Engineer: The binder covers a methionine-rich surface of strands and loops on a DUF1579 domain-containing protein from Bacteroidota.

The target is MKTKTQLLLILLLLSMSRSTFAQNQPSQPDMQAMMANMMPGQVQAMMAKSVGDWKADITMWMDPSQPASKTTAKVRNDMMMDGRYLSTKYTGTMMGKPFEGMGLMAYNNATKMFYSSWVDNMSTGMSQLSGTWKDENKSIELRGVTNDPMSGKDMMMRQVLTFQNDNTQLMEMYMTMNGQEMKTMEIKMTR

The starting nanobody is EVQLVESGGGLVRAGGSLRLSCAASLRILNKGNIDLGWFRQDPGKEREFVAAIPYVGDDTSYPDSVKGRFTISKDNARNAVYLQMNNLKPEDTAVYYCAVTYAASSFFNLFAYWGQGTQVTVSS

Structure prediction before any mutation:
């Protein structure tokens, strides 16, 4: 008496489980896109072209109304974490004392966003910038906020990285104070 | 507000000495993050670092071109900064600027306030 009813109920439960399970599975194209976003891609390969030792010629407008100051640094670039992140190390002299700084750059393949972090021995803070291609495969524009230690006010930062060729790069830094954007730094990297 | 006024420049013969002074008015909240210093500049060239001393502390710095000949000092009670220049050479001829410098909290962005400058001329 109960055998047909139990069998029907079991088949219904199996049908519901298979249907719900199949509808919740990602498609094969969605799985491929998700896995590809987790692996190093073309942008990471492009960043890897910067690996090696560079000379940095640094120009600083410490006061935008006055002539610039210049210095140099040595720069070592390396890819980390199976080719996912570009690390940068600067060593040089700043104001007559040893200077060192470290940067890390990432590109998220899923969001198509660049991220850049920086620390140095001139302060105790960390710079965090994010942005996108300004000109695809040629230049990157990054933005963030820092604090002016003199006024305590926030300043907007804008960095433009230009890959001029395999052996030259240009970095430009802009800061916004009181509604005015001014170039504060330029770094010419050569090898 | 930062105001800086240099004095003590002039004409001196090679091997001679000069002492530069800078009257500093530092109306700022956080003096622990600033350096006091001297830069110099030839016409048409960029400013060259000469000497620095932190407002808090005594860790002085100099480029090799002046190390051992120039000495920076400060008197915070008088709001003064000094540059003693000994064994002067013709290549030390420049306009000398008193400076207050500080770093933003990121990417070694340096900022400076300058005085108007004082001329130093070293004749052979």
């Amino acid at each position: 008496m109960k055998t047909k009813t139990q069998l029907l109920l079991i088949l219904l439960l199996l049908s519901m489980s298979r249907s719900t399970f199949a509808q919740n599975q990602p498609s094969q194209p969605d799985m491929q896109a998700m896995m590809a976003n987790m692996m190093p891609g073309q942008v990471q390969a492009m960043m890897a072209k910067s690996v090696g030792d560079w000379k940095a010629d640094i120009t600083m407008w410490m006061d935008p109304s006055q002539p610039a100051s210049k210095t140099t640094a040595k720069v070592r670039n390396d890819m980390m974490m199976d080719g996912r992140y570009l690390s940068t190390k600067y060593t040089g002299t700043m104001m007559g004392k040893p200077f060192e700084g470290m940067g890390l750059m990432a590109y998220n393949n899923a969001t198509k966003m660049f991220y850049s972090s920086w620390v140095d021995n001139m302060s105790t803070g960390m710079s965090q910038l994010s942005g996108t291609w300004k000109d695809e495969n040629k230049s990157i524009e990054l933005r963030g906020v820092t604090n002016d230690p003199m006024s305590g006010k926030d300043m907007m930062m804008r960095q433009v990285l230009t890959f001029q060729n395999d052996n030259t790069q240009l970095m430009e830094m802009y800061m916004t104070m009181n509604g005015q954007e001014m170039k504060t730094m330029e770094i010419k990297m050569t090898r | 507000e930062v105001q800086l006024v240099e004095s003590g420049g002039g004409l001196v013969r090679a091997g001679g000495s000069l002492r530069l002074s800078c009257a500093a008015s530092l109306r700022i909240l956080n003096k622990g993050n600033i350096d006091l210093g001297w830069f110099r500049q030839d016409p048409g060239k960029e400013r060259e670092f000469v000497a620095a001393i932190p407002y808090v502390g005594d860790d002085t710095s100099y480029p090799d071109s002046v190390k051992g000949r120039f000495t920076i000092s400060k008197d915070n009670a008088r709001n003064a900064v000094y540059l003693q220049m000994n064994n002067l050479k013709p290549e030390d001829t420049a306009v000398y600027y008193c400076a207050v410098t500080y770093a933003a909290s990121s990417f070694f962005n340096l900022f400076a306030y300058w005085g108007q400058g004082t001329q130093v001329t070293v004749s052979s």

Analyst: The structures here are models, so every effect on binding is a prediction. Numbering is sequential along each chain, with no antibody scheme.

Engineer: What about I34→L + S105→A + F111→V? I34 in CDR1 grazes target M150. In CDR3, S105 skims target S123 and T146, and F111 rests on M175 and T184.

Analyst: Predicted affinity decreases sharply. L34 stays marginal, A105 meets target T146 and hydrogen-bonds to S123 through its backbone, and V111 only brushes M62. Binder D59 loses its salt bridge to target K97, though binder D35 gains one. Shrinking residue 111 may hurt, but its effect isn't isolated.

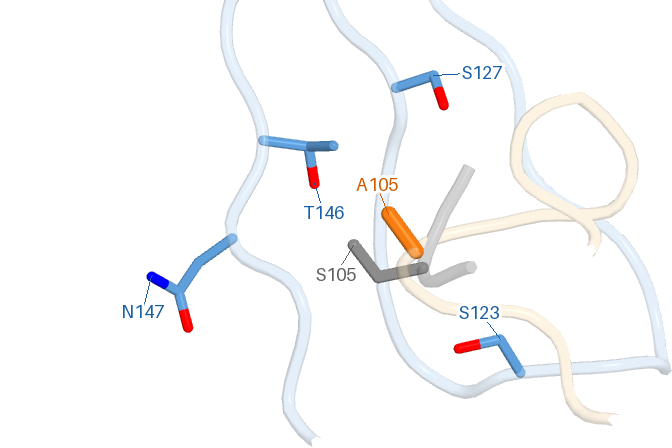
S105→A near target S123, S127, T146 and N147, with the old side chain gray, the new one orange and the target blue. Each close-up shows one of several predicted models, with close polar atoms joined by dashes; the text goes by what most predictions agree on, which may be fewer bonds.

Engineer: And L110→D? That CDR3 leucine nestles among target M60, M62 and M122.

Analyst: It is a far poorer predicted binder, with no reliable placement on the target. A carboxylate among methionines would probably shed water without finding a polar partner.

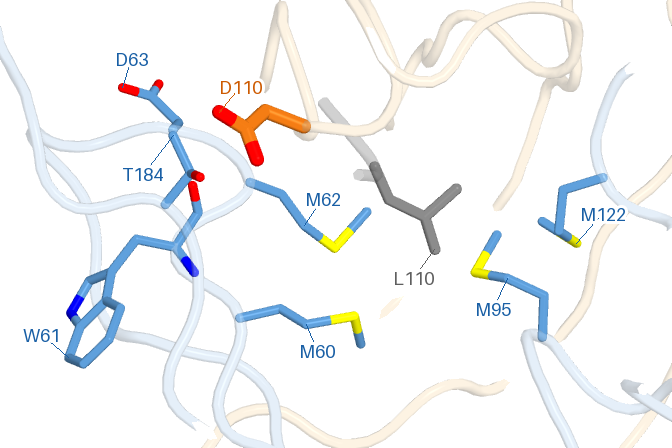
L110→D, laid onto the earlier pose, near target M60, M62 and M122.

Engineer: Consider L29→A + A104→L + S105→D. L29 in CDR1 has no consistent partner, A104 in CDR3 skims target M155 and M175, and S105 skims S123 and G125.

Analyst: Together they are expected to enhance affinity, making this the running best. A29 forms a backbone hydrogen bond with target M150, L104 lies against T146, M155 and M175, and D105 hydrogen-bonds to S123 and the backbone of G125. Firmer contacts plausibly help, though no mutation can take sole credit.

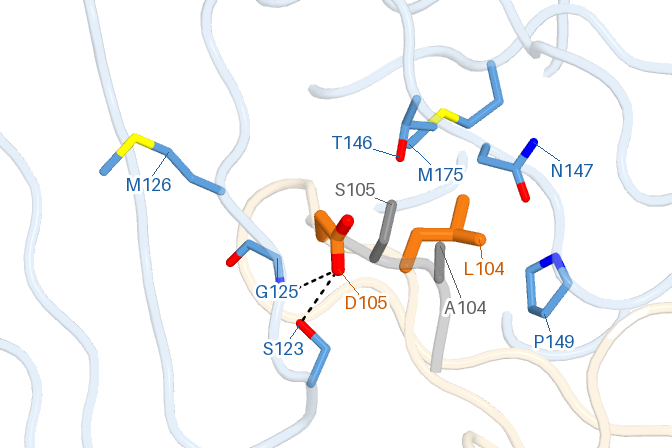
S105→D and A104→L near target S123, G125, T146 and M175.

Engineer: On that design, what does F107→P do? The CDR3 ring contacts target Y90, W118, M171, M185 and I187.

Analyst: Predicted affinity increases, and proline is carried forward. P107 keeps only target W118, while binder F108 gains M60 but loses W118 and a hydrogen bond to D120. These contacts don't explain the gain; proline may favor a suitable loop shape.

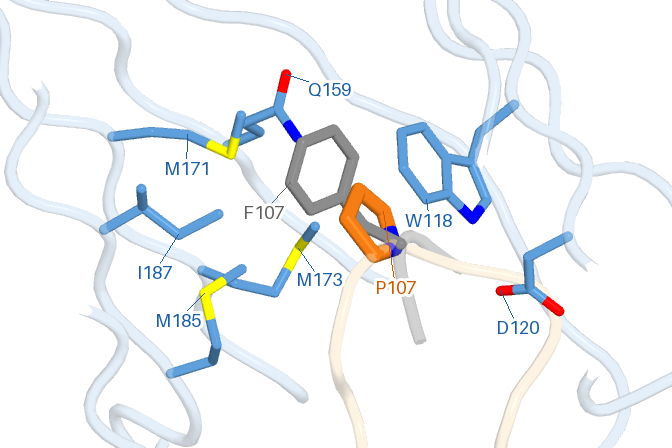
F107→P near target W118, M171, M185 and I187.

Engineer: How does A29→Y + P107→S + A112→F fare? A29 makes backbone hydrogen bonds with target P149 and M150, P107 touches W118, and A112 in CDR3 pairs its backbone with M62.

Analyst: The combination is predicted to weaken binding greatly, and the model finds no dependable pose. Rings might crowd the close backbone pairings, or serine might loosen the loop; the causes can't be separated.

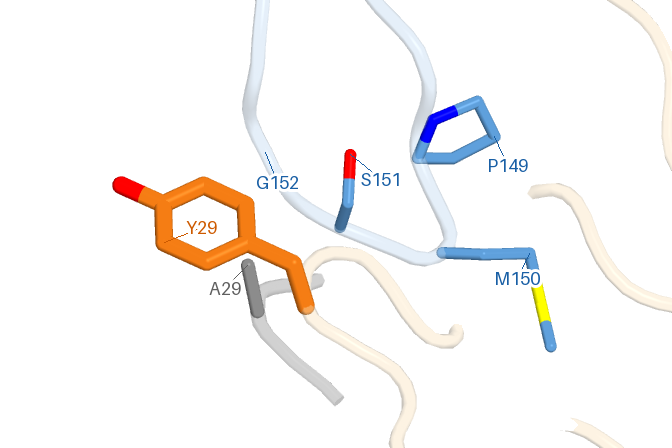
A29→Y near target P149, M150, S151 and G152.

Engineer: What about F111→L? In the running best, F111 lies against target M177 and T184.

Analyst: That is a poorer predicted binder. L111 meets target M62 instead. Leucine is still hydrophobic, but seems to lack the reach of an aromatic ring.

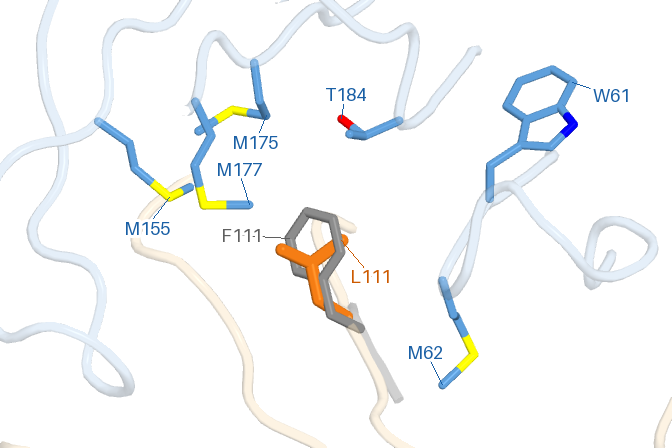
F111→L near target M62, M177 and T184.

Engineer: And Y102→R? This CDR3 tyrosine leans on target P149 and M150.

Analyst: It is expected to reduce affinity substantially. R102 keeps both neighbors and adds a salt bridge to target D148, while binder A29 loses target S151. The contacts give no clear cause, but an ion pair may not repay the loss of a ring against proline and methionine.

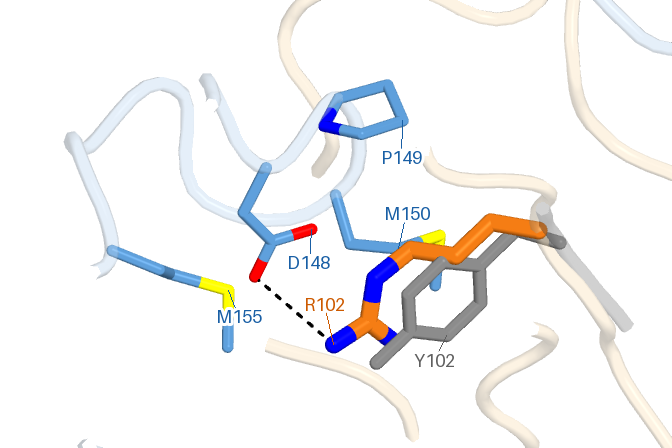
Y102→R near target D148, P149 and M150.

Engineer: Take S106→G + F111→W. S106 in CDR3 lightly touches target W118, D120 and S127, among others, and F111 still contacts M177 and T184.

Analyst: This is a better predicted binder and becomes the running best. G106 remains in light contact, while W111 keeps target M177 and T184 and adds P64, M155 and M175. The binder's framework also gains contacts with target M62, P67 and K70. The broad indole probably covers more hydrophobic surface, though glycine may contribute too.

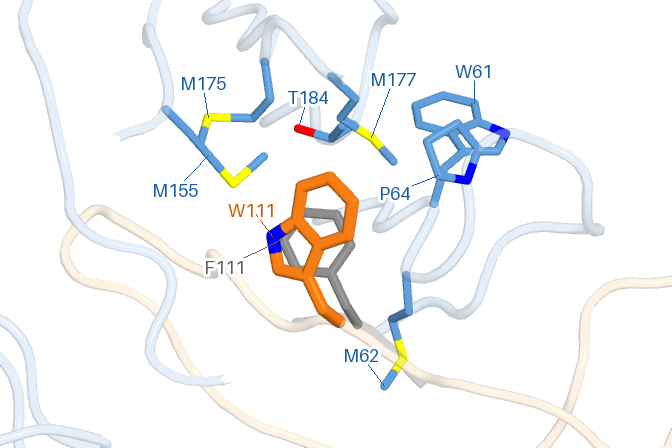
F111→W near target P64, M155, M175, M177 and T184.

Engineer: What happens with L104→M + P107→M? L104 now touches target D148 and P149, and P107 sits against W118, M171, M173 and M185.

Analyst: Predicted affinity is essentially unchanged, so the running best stays. M104 meets target T146, D148 and M155, and M107 meets Y90, W118 and M171. Flexible methionines may simply trade one set of contacts for a comparable one.

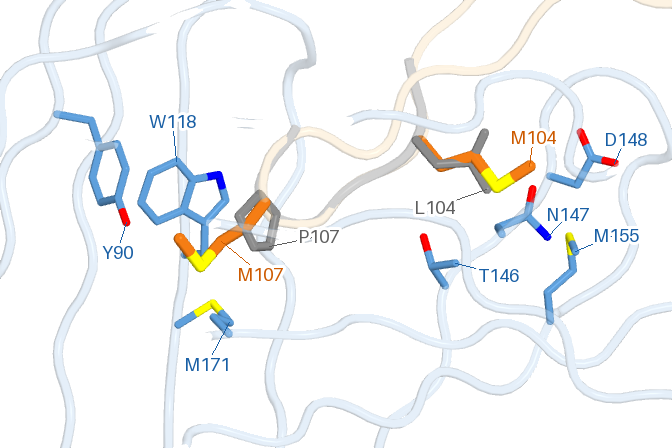
P107→M and L104→M near target Y90, W118, T146, D148, M155 and M171.

Engineer: And D35→R in CDR1, where the aspartate just grazes target M95?

Analyst: Predicted affinity decreases steeply. R35 brushes target K97, and binder D59 loses its backbone hydrogen bond to that lysine. Placing one positive charge near another is a plausible cause.

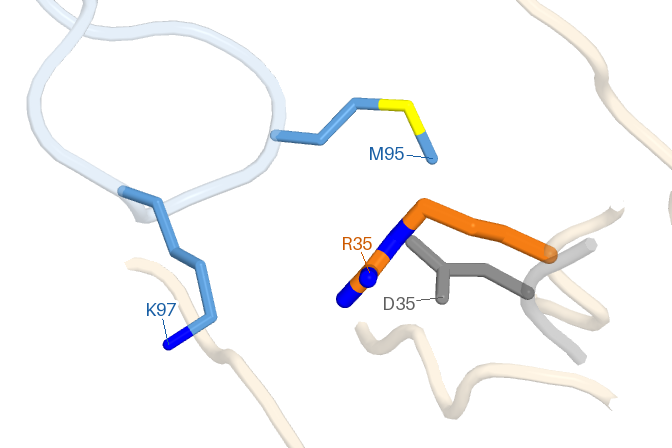
D35→R near target M95 and K97.

Engineer: How about S61→D? This CDR2 serine hydrogen-bonds to the backbone of target M95 and touches G96 and K97.

Analyst: The mutation is predicted to weaken binding markedly. D61 forms a salt bridge with target K97, but the bond to M95 goes, as do framework contacts with M62, P67 and A68. Aspartate likely cannot replace the hydroxyl as a hydrogen-bond donor.

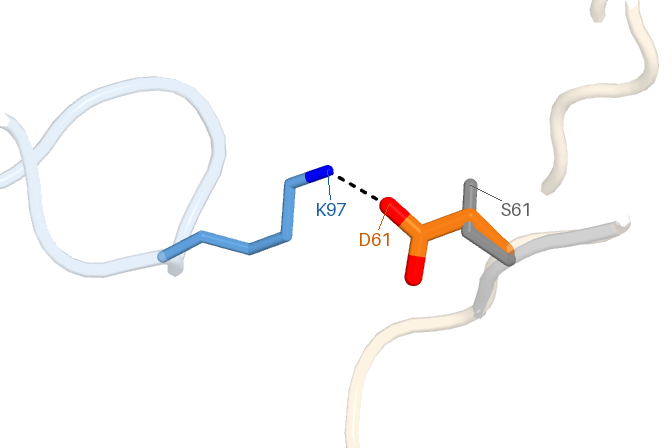
S61→D beside target K97, with the old binder laid onto the new pose.

Engineer: What of A52→D, also in CDR2? The alanine makes only glancing contact with target M95.

Analyst: This design is a much poorer predicted binder. D52 likewise grazes target M95 and gains no salt bridge, while framework contacts with M62, P67 and A68 disappear. An unpaired charge beside methionine may shift the binder's seating.

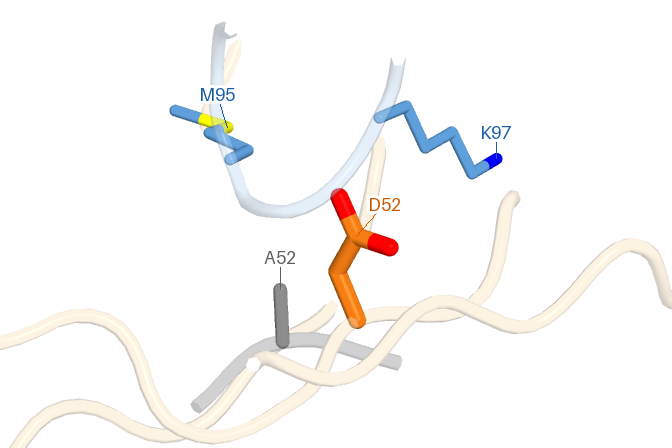
A52→D near target M95 and K97.

Engineer: Consider L104→I, where the leucine contacts target D148 and P149.

Analyst: Predicted affinity holds about level, and leucine stays. I104 keeps both partners and adds target T146. The site appears to accept similarly sized hydrophobic chains.

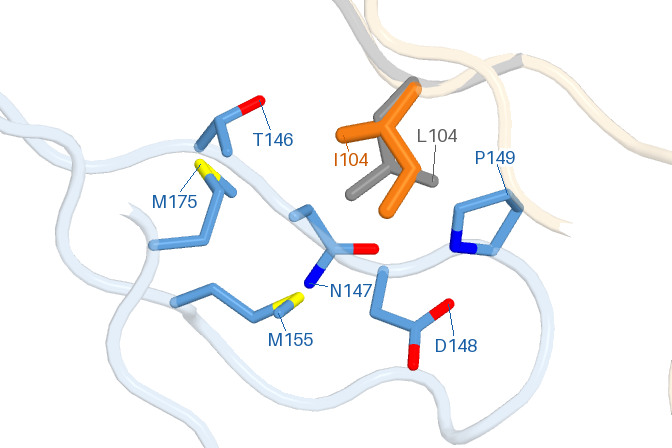
L104→I near target T146, D148 and P149.

Engineer: And P107→F, restoring the original ring where proline meets target W118, M171, M173 and M185?

Analyst: It is expected to reduce affinity considerably. F107 touches target W118, L129 and M173, and framework contacts with M62, P67 and A68 are lost. This agrees with the earlier gain from proline. Since methionine is tolerated alongside L104→M, the trouble may be the ring's rigid bulk more than the absence of proline.

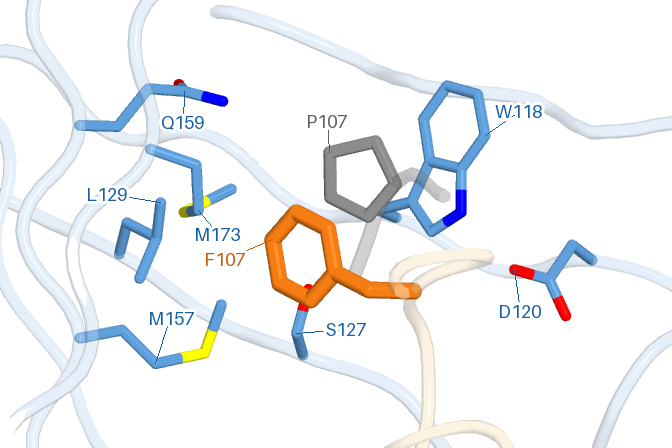
P107→F near target W118, L129 and M173.

Engineer: What does N109→G do? The CDR3 asparagine rests against target M173.

Analyst: Predicted affinity decreases by a wide margin. G109 has no lasting partner, and the same framework contacts go. Glycine removes the side chain and may also make the loop too flexible.

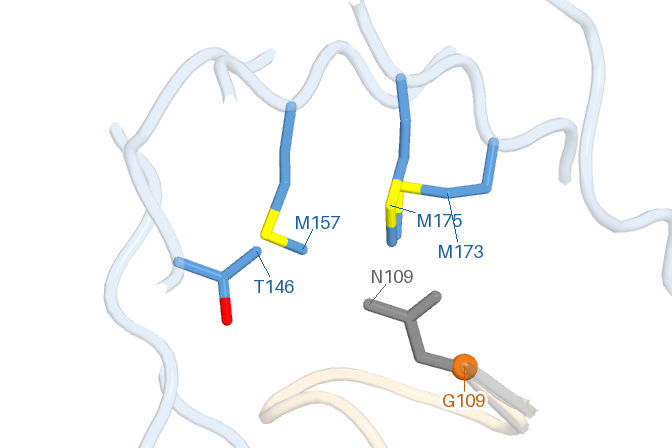
N109→G near target M157, M173 and M175.

Engineer: How does D59→G + V100→I + P107→S fare? D59 in CDR2 makes a salt bridge and backbone hydrogen bond with target K97. V100 in CDR3 has no regular partner, and P107 sits against target W118, M171, M173 and M185.

Analyst: These are predicted to weaken binding severely. G59 merely skims target K97, which pairs with binder D35 instead. I100 still has no partner, and S107 moves to target M157. Losing either the original ion pair or the hydrophobic contacts could be responsible.

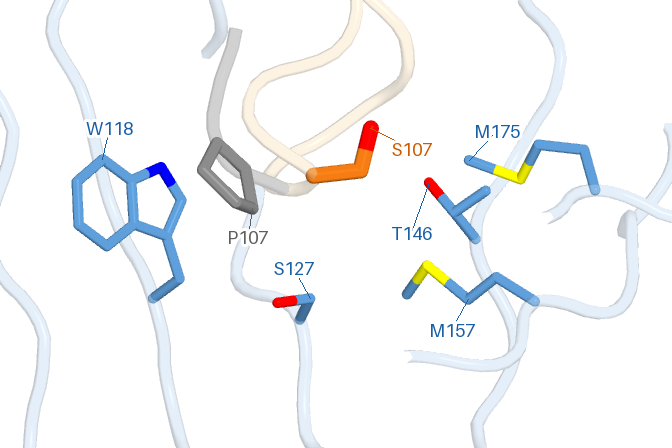
P107→S near target W118 and M157, with the old binder laid onto the new pose.

Engineer: Which design is best overall?

Analyst: The one carrying L29→A + A104→L + S105→D + S106→G + F107→P + F111→W. It is a far better predicted binder than the start, with a confidently modeled interface.

Its sequence is EVQLVESGGGLVRAGGSLRLSCAASLRIANKGNIDLGWFRQDPGKEREFVAAIPYVGDDTSYPDSVKGRFTISKDNARNAVYLQMNNLKPEDTAVYYCAVTYALDGPFNLWAYWGQGTQVTVSS

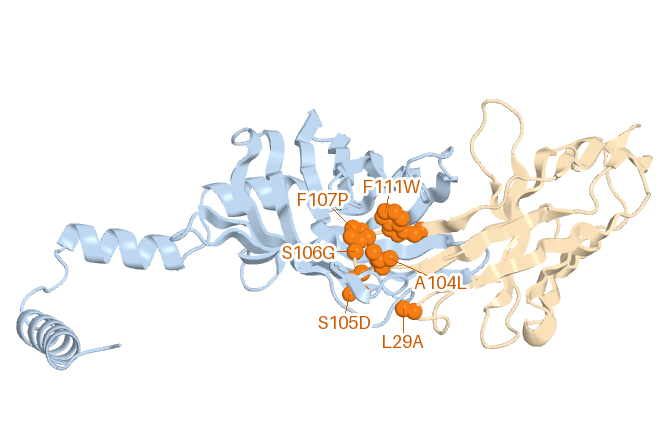
The whole final complex, with the target pale blue, the binder pale orange and the changed side chains as orange spheres.

Engineer: So what does this target want?

Analyst: The predictions favor a largely hydrophobic CDR3 against the methionines: L110 among target M60, M62 and M122, a broad aromatic at binder 111 reaching M177 and T184, and Y102 against M150. Binder F108, never mutated, also makes extensive hydrophobic contact. Proline suits binder 107, and a medium hydrophobic chain suits 104.

Polar contacts in the favored design include binder S61 to the target M95 backbone, binder D59 to target K97 and binder D105 to target S123, though 59 and 105 change only in combinations. The predictions disfavor aspartate at binder 52, 61 or 110, arginine at 35 or 102, phenylalanine at 107, glycine at 109 and a smaller chain at 111. Even a new salt bridge can accompany lower predicted affinity when it replaces a well-fitted ring or hydrogen bond.